# Mutational analysis of a minibinder against a Streptomyces serine/threonine protein kinase

Target sequence, a serine/threonine protein kinase from an unclassified Streptomyces (possibly a single domain): MRLRRPASTAAAAVAIAAATALAASPAHAAEQWITFSYESPSGGWGYSTVTTGTSLKQLTCDQGTPDGLRTVSHLTMPNGNVHTLHASQGSGKCIDGSYSPMRGTYTLRVCLRNGAYGTDRHCDQNTFQY

Starting sequence of the 63-residue minibinder: QPPMASIEVEIGSSLNIGSSKPKRVRVKFVDSPEAKIVDLEPGENYRITQPDKSEPVEIEPLN

Here is the predicted structure of the unmutated complex.
Amino acid sequence: MRLRRPASTAAAAVAIAAATALAASPAHAAEQWITFSYESPSGGWGYSTVTTGTSLKQLTCDQGTPDGLRTVSHLTMPNGNVHTLHASQGSGKCIDGSYSPMRGTYTLRVCLRNGAYGTDRHCDQNTFQY
Amino acid sequence: QPPMASIEVEIGSSLNIGSSKPKRVRVKFVDSPEAKIVDLEPGENYRITQPDKSEPVEIEPLN
């Protein structure tokens, strides 16, 4: 009986562990975070999503009963910068923006507004980590 | 009584949702036969998925 325990078999086991470490780095499916406003008395509402990935995509959509209000989203980045989008083309219409991703705490706030310079109303917000 | 808001999500996607106030939402995956009602606690985040239209909707707290 020769010694059938060459170091090569132990090296193969180590390679398996390295493969599992790569699988544990899931740059796989983008995650999507959503915040939506409360409804106006007329039944209008809106939402915004932030989709993570190789870029950070902010989508903002006006929804619900057409009531003359636009949907406005405010994405606060971990560095404090705020990206504001206006979905002002009617119910069911969206606008988007793309940014360089960064790690940290995000706040996604969504409101309804009468006109570009009106007061934000029916707001909700959420914080999340990326 | 329907929730305050309803959204539709693509099957196989992951949707993360939260609210600063108590909120009930209705989540429906496209091509799924039913919607899921989710009660959001303030400051809590949830991951909602449906891997396939024949599978149940999965809800997982994230905090």

The modelled site lay mainly on target strands spanning E31 to Y38, W45 to Y47 and D124 to T127. It combined hydrophobic and aromatic side chains (W33, I34, F36, Y38) with acidic ones (E31, D124). The binder's second strand paired with the target backbone at Q32 and I34, while other binder strands and loops contacted the surrounding surface.

All structures and changes in binding were computed, and none was measured experimentally. Each variant introduced mutations into the parent sequence, meaning the best binder design up to that point, and was compared with it.

## 1. M4Y

Binder M4, in the N-terminal loop, rested against target Y38. Its replacement by tyrosine was predicted to be neutral, and the parent sequence was retained. The binder shifted on the target and Y4 found no stable partner, suggesting that the methionine contact was dispensable.

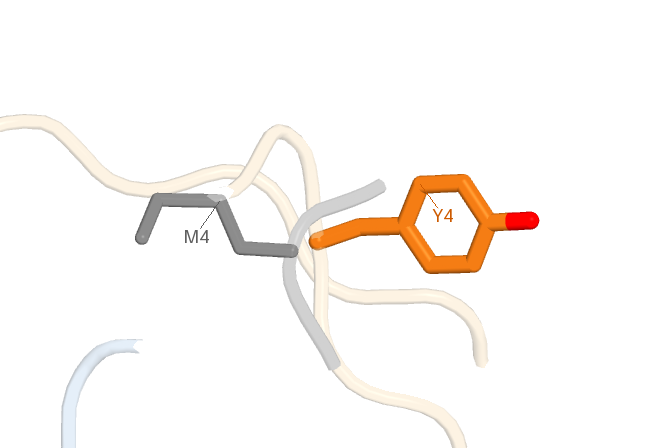
M4Y, with the parent binder superposed on the new pose, the old side chain in gray and the new in orange; target residues, blue in close-ups, were too distant to be drawn here. In every panel, a dashed line is a polar contact in that particular model; a bond that most other predictions lack is treated as absent in the text.

## 2. L15E

L15E placed an acid on the binder's second strand, where leucine had packed against target Q32 and I34. The variant ranked far lower and was discarded. No reliable binding mode was obtained. A plausible cause was the exchange of a hydrophobic partner for target I34 for a carboxylate, which is costly to remove from water.

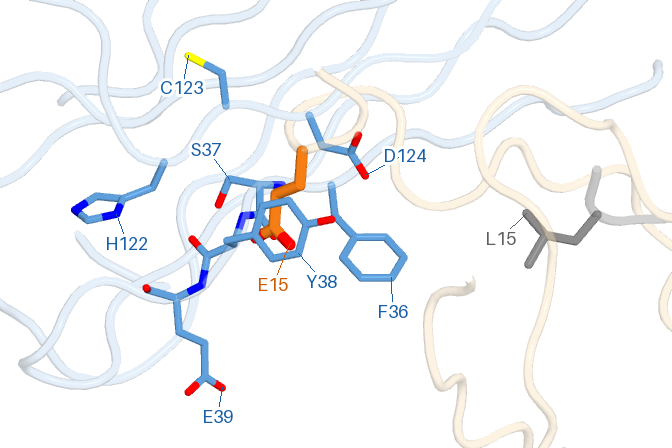
L15E, with the variant superposed on the parent pose and target F36 to E39 and H122 to D124 drawn.

## 3. P3K+E10P

Neither P3 nor E10, both in binder loops, had a persistent contact with the target. The double mutant was expected to be a stronger binder and became the parent sequence. K3 now lay against target E39, while P10 remained out of contact. A lysine near this acid may have improved charge complementarity, and proline may have stiffened its loop, but the two effects were not separated.

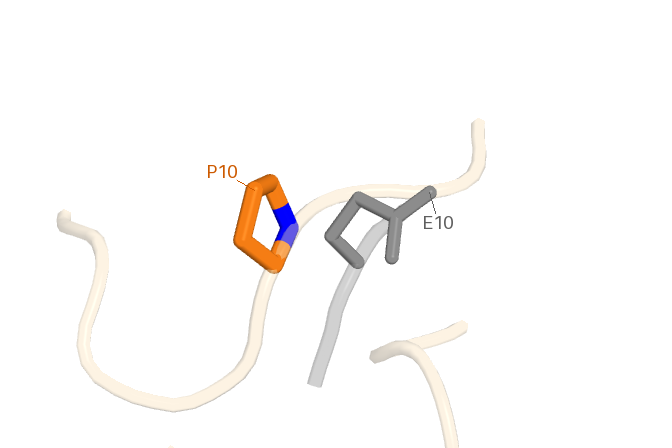
E10P, with no target residue near enough to be drawn.

## 4. L15K

Lysine replaced binder L15, the strand residue lying against target Q32 and I34. This mutation was predicted to be strongly deleterious and was not kept. K15 hydrogen-bonded to target Q32 and still touched I34, but binder I7 lost its contact with target Y47. Since both charges fared badly at position 15, the likely problem was charge of either sign beside a hydrophobic surface.

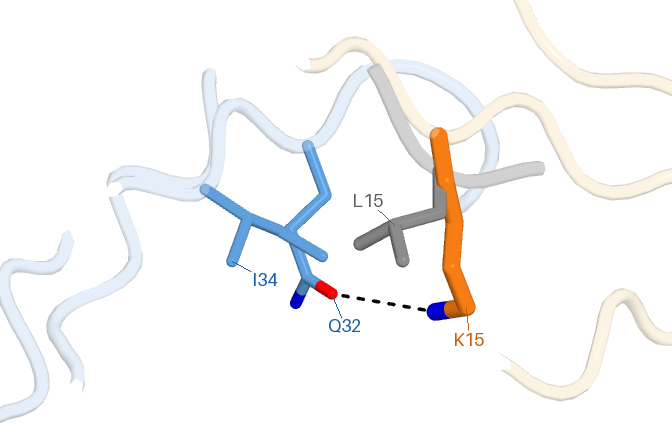
L15K beside target Q32 and I34.

## 5. K3E+M4L

In the parent's N-terminal loop, K3 contacted target E39, and M4 no longer had a stable partner. K3E+M4L ranked lower, leaving the parent sequence unchanged. L4 reached target F36, but E3 made no lasting contact. Repulsion between binder E3 and target E39 was a reasonable explanation, although a cost from the leucine could not be excluded.

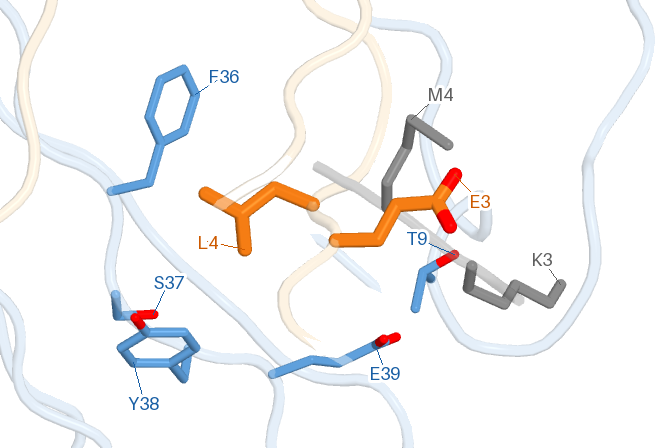
K3E+M4L, with the parent binder superposed on the new pose and target T9 and F36 to E39 drawn.

## 6. K23I+V25I

Both mutations fell on the binder's third strand. K23 had formed a salt bridge with target D124, hydrogen-bonded to the backbone of F36 and leaned on Y38, while binder V25 packed against target F36. The pair was expected to hurt severely and was rejected. The binder could no longer be placed with confidence. Isoleucine cannot reproduce the polar interactions of lysine, which probably mattered, though the extra bulk at position 25 may also have contributed.

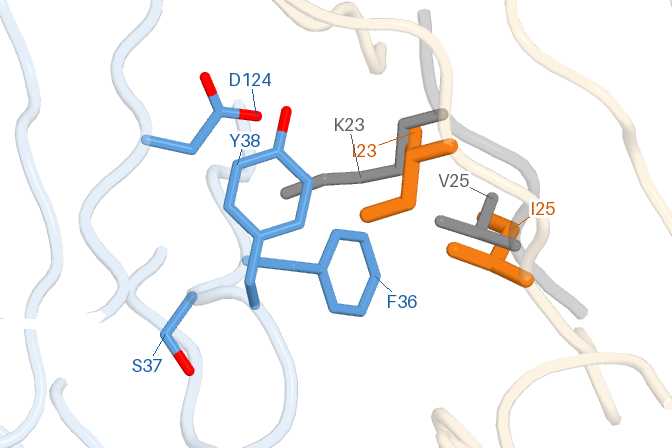
K23I+V25I with target F36, S37, Y38 and D124.

## 7. A5L+L15M

Binder A5, on the first strand, touched target F36 and W45, and binder L15 lay against target Q32 and I34. With leucine and methionine at these positions, the variant was expected to be a weaker binder and was set aside. M15 kept the same partners, whereas L5 retained only target F36. Binder S20 gained packing against target Q125, but binder I7 lost target Y47. Reduced contact with the target's W45 and Y47 may explain the decline, which could not be assigned to either mutation alone.

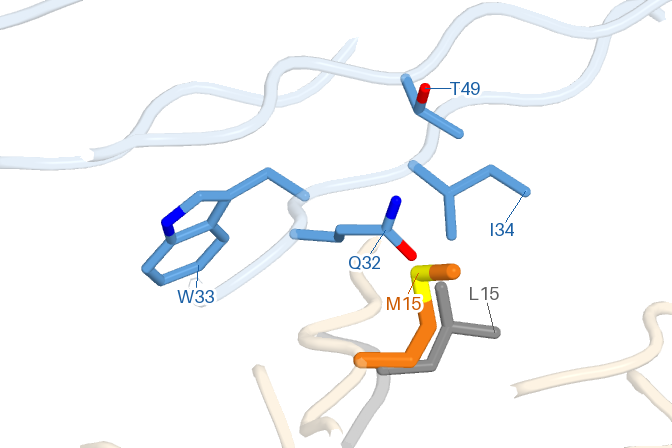
L15M with target Q32, W33, I34 and T49.

## 8. I7Y+G18L

I7, on the binder's first strand, sat among target I34, F36 and Y47, while binder loop residue G18 only grazed target I34 and N126. Enlarging both was predicted to be highly deleterious, and the parent sequence stood. The variant gave no dependable pose from which to read contacts. Either side chain might have been too large for the space near target I34.

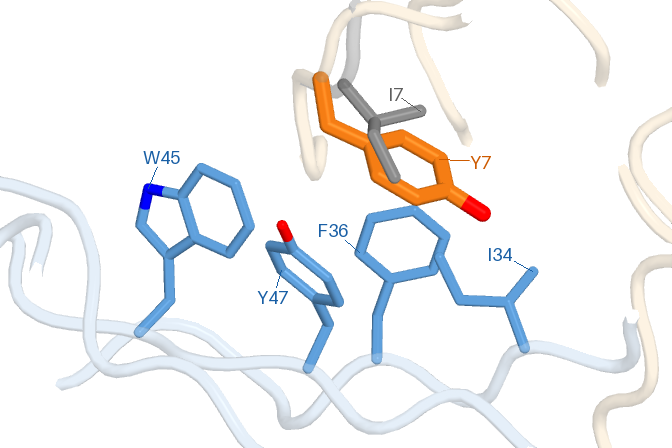
I7Y, with the variant superposed on the parent pose and target I34, F36, W45 and Y47 drawn.

## 9. K3H+G18Q

This variant altered binder K3, which contacted target E39, and binder G18, which lightly brushed target I34 and N126. It ranked far below the parent sequence and was dropped. H3 and Q18 made backbone hydrogen bonds to target E39 and N126, respectively, and further contacts appeared elsewhere. However, binder S20 and K23 lost their hydrogen bonds to the backbone of target Q125 and F36, and binder L15 lost contact with target Q32. A side chain at position 18 may have distorted the loop, or the largely neutral histidine may have suited target E39 less well than lysine.

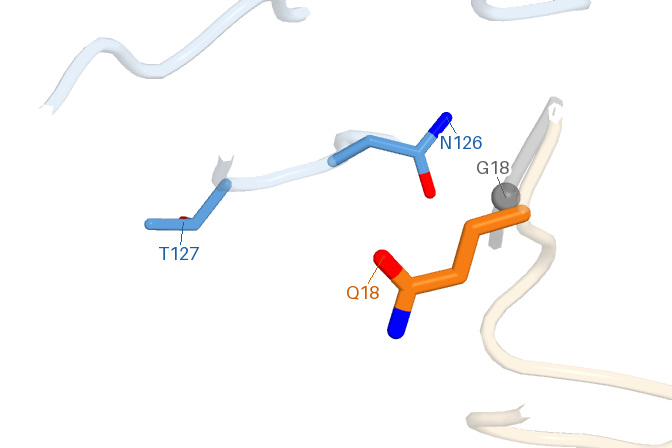
G18Q next to target N126 and T127.

## 10. S19K+S20L

The binder's loop serines S19 and S20 both hydrogen-bonded to target D124, and S20 also paired through its backbone with target Q125. S19K+S20L was expected to be a much weaker binder and was not carried forward. Its position on the target was uncertain. Small hydroxyl side chains are well suited to a nearby carboxylate, and replacing both with bulky residues probably disrupted this polar anchor.

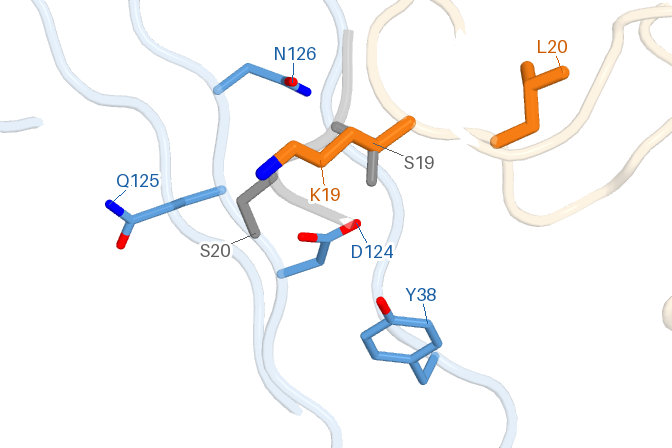
S19K+S20L with target Y38, D124, Q125 and N126.

## 11. N16F

N16, on the binder's second strand, made backbone hydrogen bonds with target Q32 and I34 and rested on W33. Phenylalanine here was expected to hurt considerably, so asparagine was retained. F16 preserved the strand pairing and packed against target E31 and W33. Elsewhere, binder L62 lost target W33, and binder S20 lost its backbone pairing with target Q125. The ring may therefore have been accommodated at the expense of other parts of the interface.

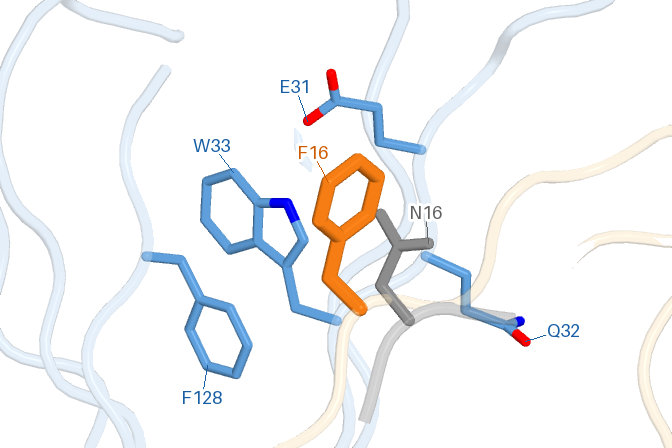
N16F with target E31, Q32, W33 and F128.

## 12. A5Y+V9I

Binder A5 contacted target F36 and W45 from the first strand, whereas binder loop residue V9 had no regular partner. A5Y+V9I was predicted to be beneficial and became the parent sequence. In a shifted pose, Y5 packed against target F36, Y38, E39 and W45 and hydrogen-bonded to the E39 backbone, while I9 only skimmed target Q32. Binder K3 gained a salt bridge with target E39, and binder K21 and K23 added contacts with target Y38 and F36, respectively, although binder S19 lost its bond to target D124.

Tyrosine offers an aromatic face and a hydroxyl, both of which the earlier leucine lacked. This made it the likelier source of the gain, but neither mutation was tested alone.

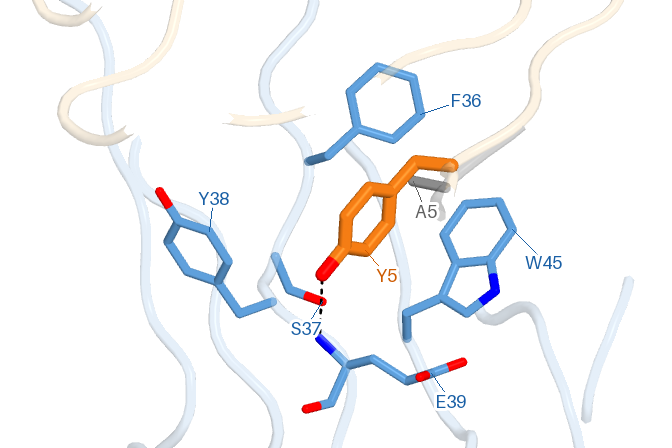
A5Y with target F36, S37, Y38, E39 and W45.

## 13. M4I

Isoleucine replaced binder M4, a loop residue without a stable target contact in the parent sequence. The variant ranked higher and was adopted. The pose shifted, yet I4 also had no persistent partner, so direct contacts did not explain the improvement.

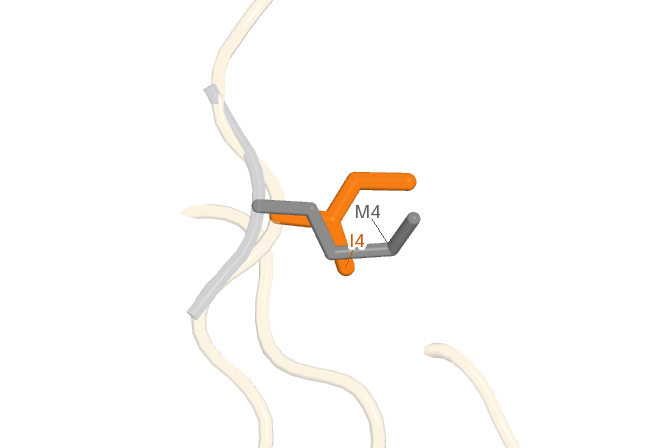
M4I, with no target residue within drawing distance.

## 14. L15R+K23L

Binder L15 packed against target Q32 and I34. Binder K23 now hydrogen-bonded to the backbone of target F36 and S37, lay against F36 and Y38, and kept its salt bridge with D124. Together, L15R and K23L were predicted to be severely deleterious, and neither was kept. No trustworthy pose emerged. Adding charge at a hydrophobic position and removing it beside an acid could each have contributed.

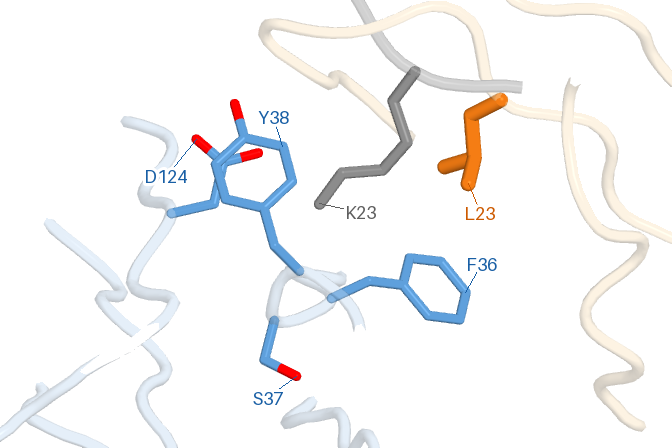
K23L with target F36, S37, Y38 and D124.

## 15. K23Y

K23Y changed only the third-strand lysine that linked target D124 with the F36 to Y38 segment. The result was expected to be a far weaker binder, and the parent sequence was retained. Y23 still packed against target F36 and Y38 and bonded to the S37 backbone, but the salt bridge and the bond to the F36 backbone were gone. Binder G18 and S19 gained hydrogen bonds, while binder K3, Y5 and N45 lost contacts. Because local packing survived, the outcome suggested that lysine's charged tip was the important feature.

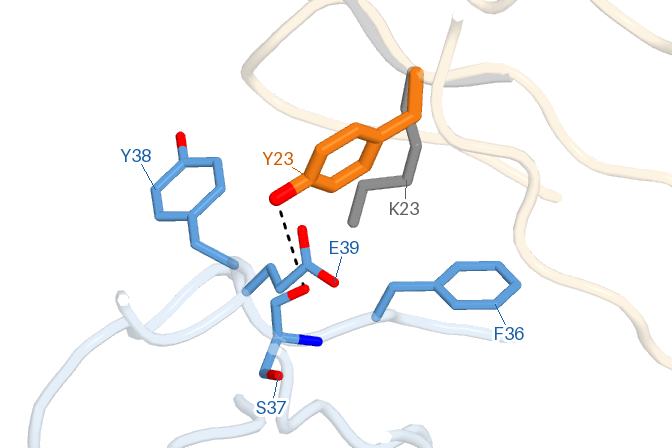
K23Y, with the parent binder superposed on the new pose and target F36 to E39 drawn.

## 16. S14A

S14, on the binder's second strand, made only marginal contact with target Q32. The alanine variant ranked lower and was not retained. A14 formed a backbone hydrogen bond with the backbone of target Q32, so the contacts did not account for the decline.

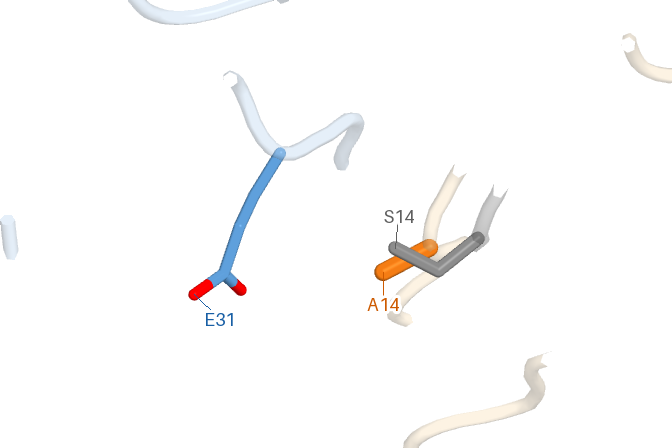
S14A near target E31.

## 17. K21W

Binder loop residue K21 lay against target Y38 and hydrogen-bonded to it through the binder backbone. Tryptophan at this position was expected to help, and the mutation was kept. W21 itself made only glancing contact with target C123 and D124. Binder K3 gave up its salt bridge and packing with target E39, instead packing against Y38 and bonding to the backbone of E39 and P41, while binder Y5 lost target Y38. The benefit may thus have arisen indirectly, through rearrangement of the binder's N-terminal contacts.

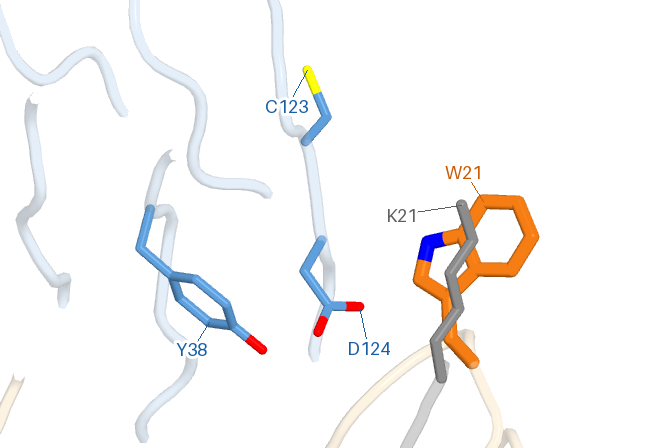
K21W with target Y38, C123 and D124.

## Final design and interface preferences

The highest-ranking sequence was: QPKIYSIEIPIGSSLNIGSSWPKRVRVKFVDSPEAKIVDLEPGENYRITQPDKSEPVEIEPLN

This design carried P3K+M4I+A5Y+V9I+E10P+K21W. It ranked far higher than the starting sequence, and its interface was predicted with confidence.

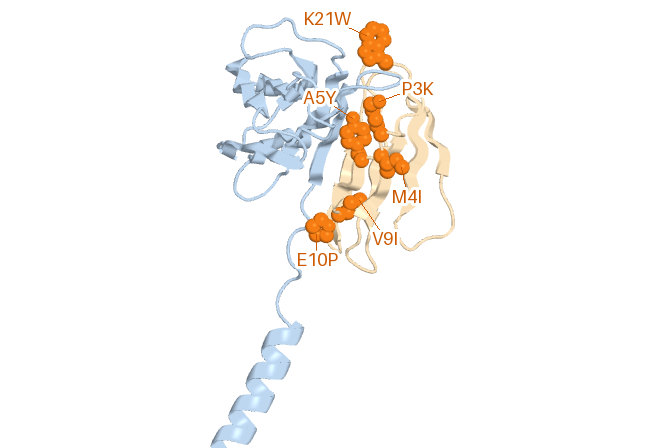
The final complex, with the target in pale blue, the binder in pale orange and side chains that differ from the starting sequence as orange spheres.

The predictions favored a binder that paired its second strand with the target backbone around Q32 and I34 and covered target I34 with aliphatic side chains, here binder I7, L15 and I17. Leucine was preferred to either charge at position 15, asparagine to phenylalanine at 16, and serine to alanine at 14. Around target D124, they favored a lysine at binder position 23 for the salt bridge and small hydrogen-bonding serines at 19 and 20, although the serines were only tested together.

The predicted gains came from the binder's N-terminal region and loops. The best design presented K3 to the target's Y38 to P41 segment and Y5 to the aromatic patch of F36, W45 and Y47, though each arrived with a second mutation. Binder I4 and W21 were favored individually despite making little direct contact. The predictions argued against charge at binder position 15, an aromatic ring at 16 and loss of the lysine at 23. Less certainly, because the evidence came from double mutants, they also disfavored an acid at position 3 and added bulk at positions 7 and 18 to 20.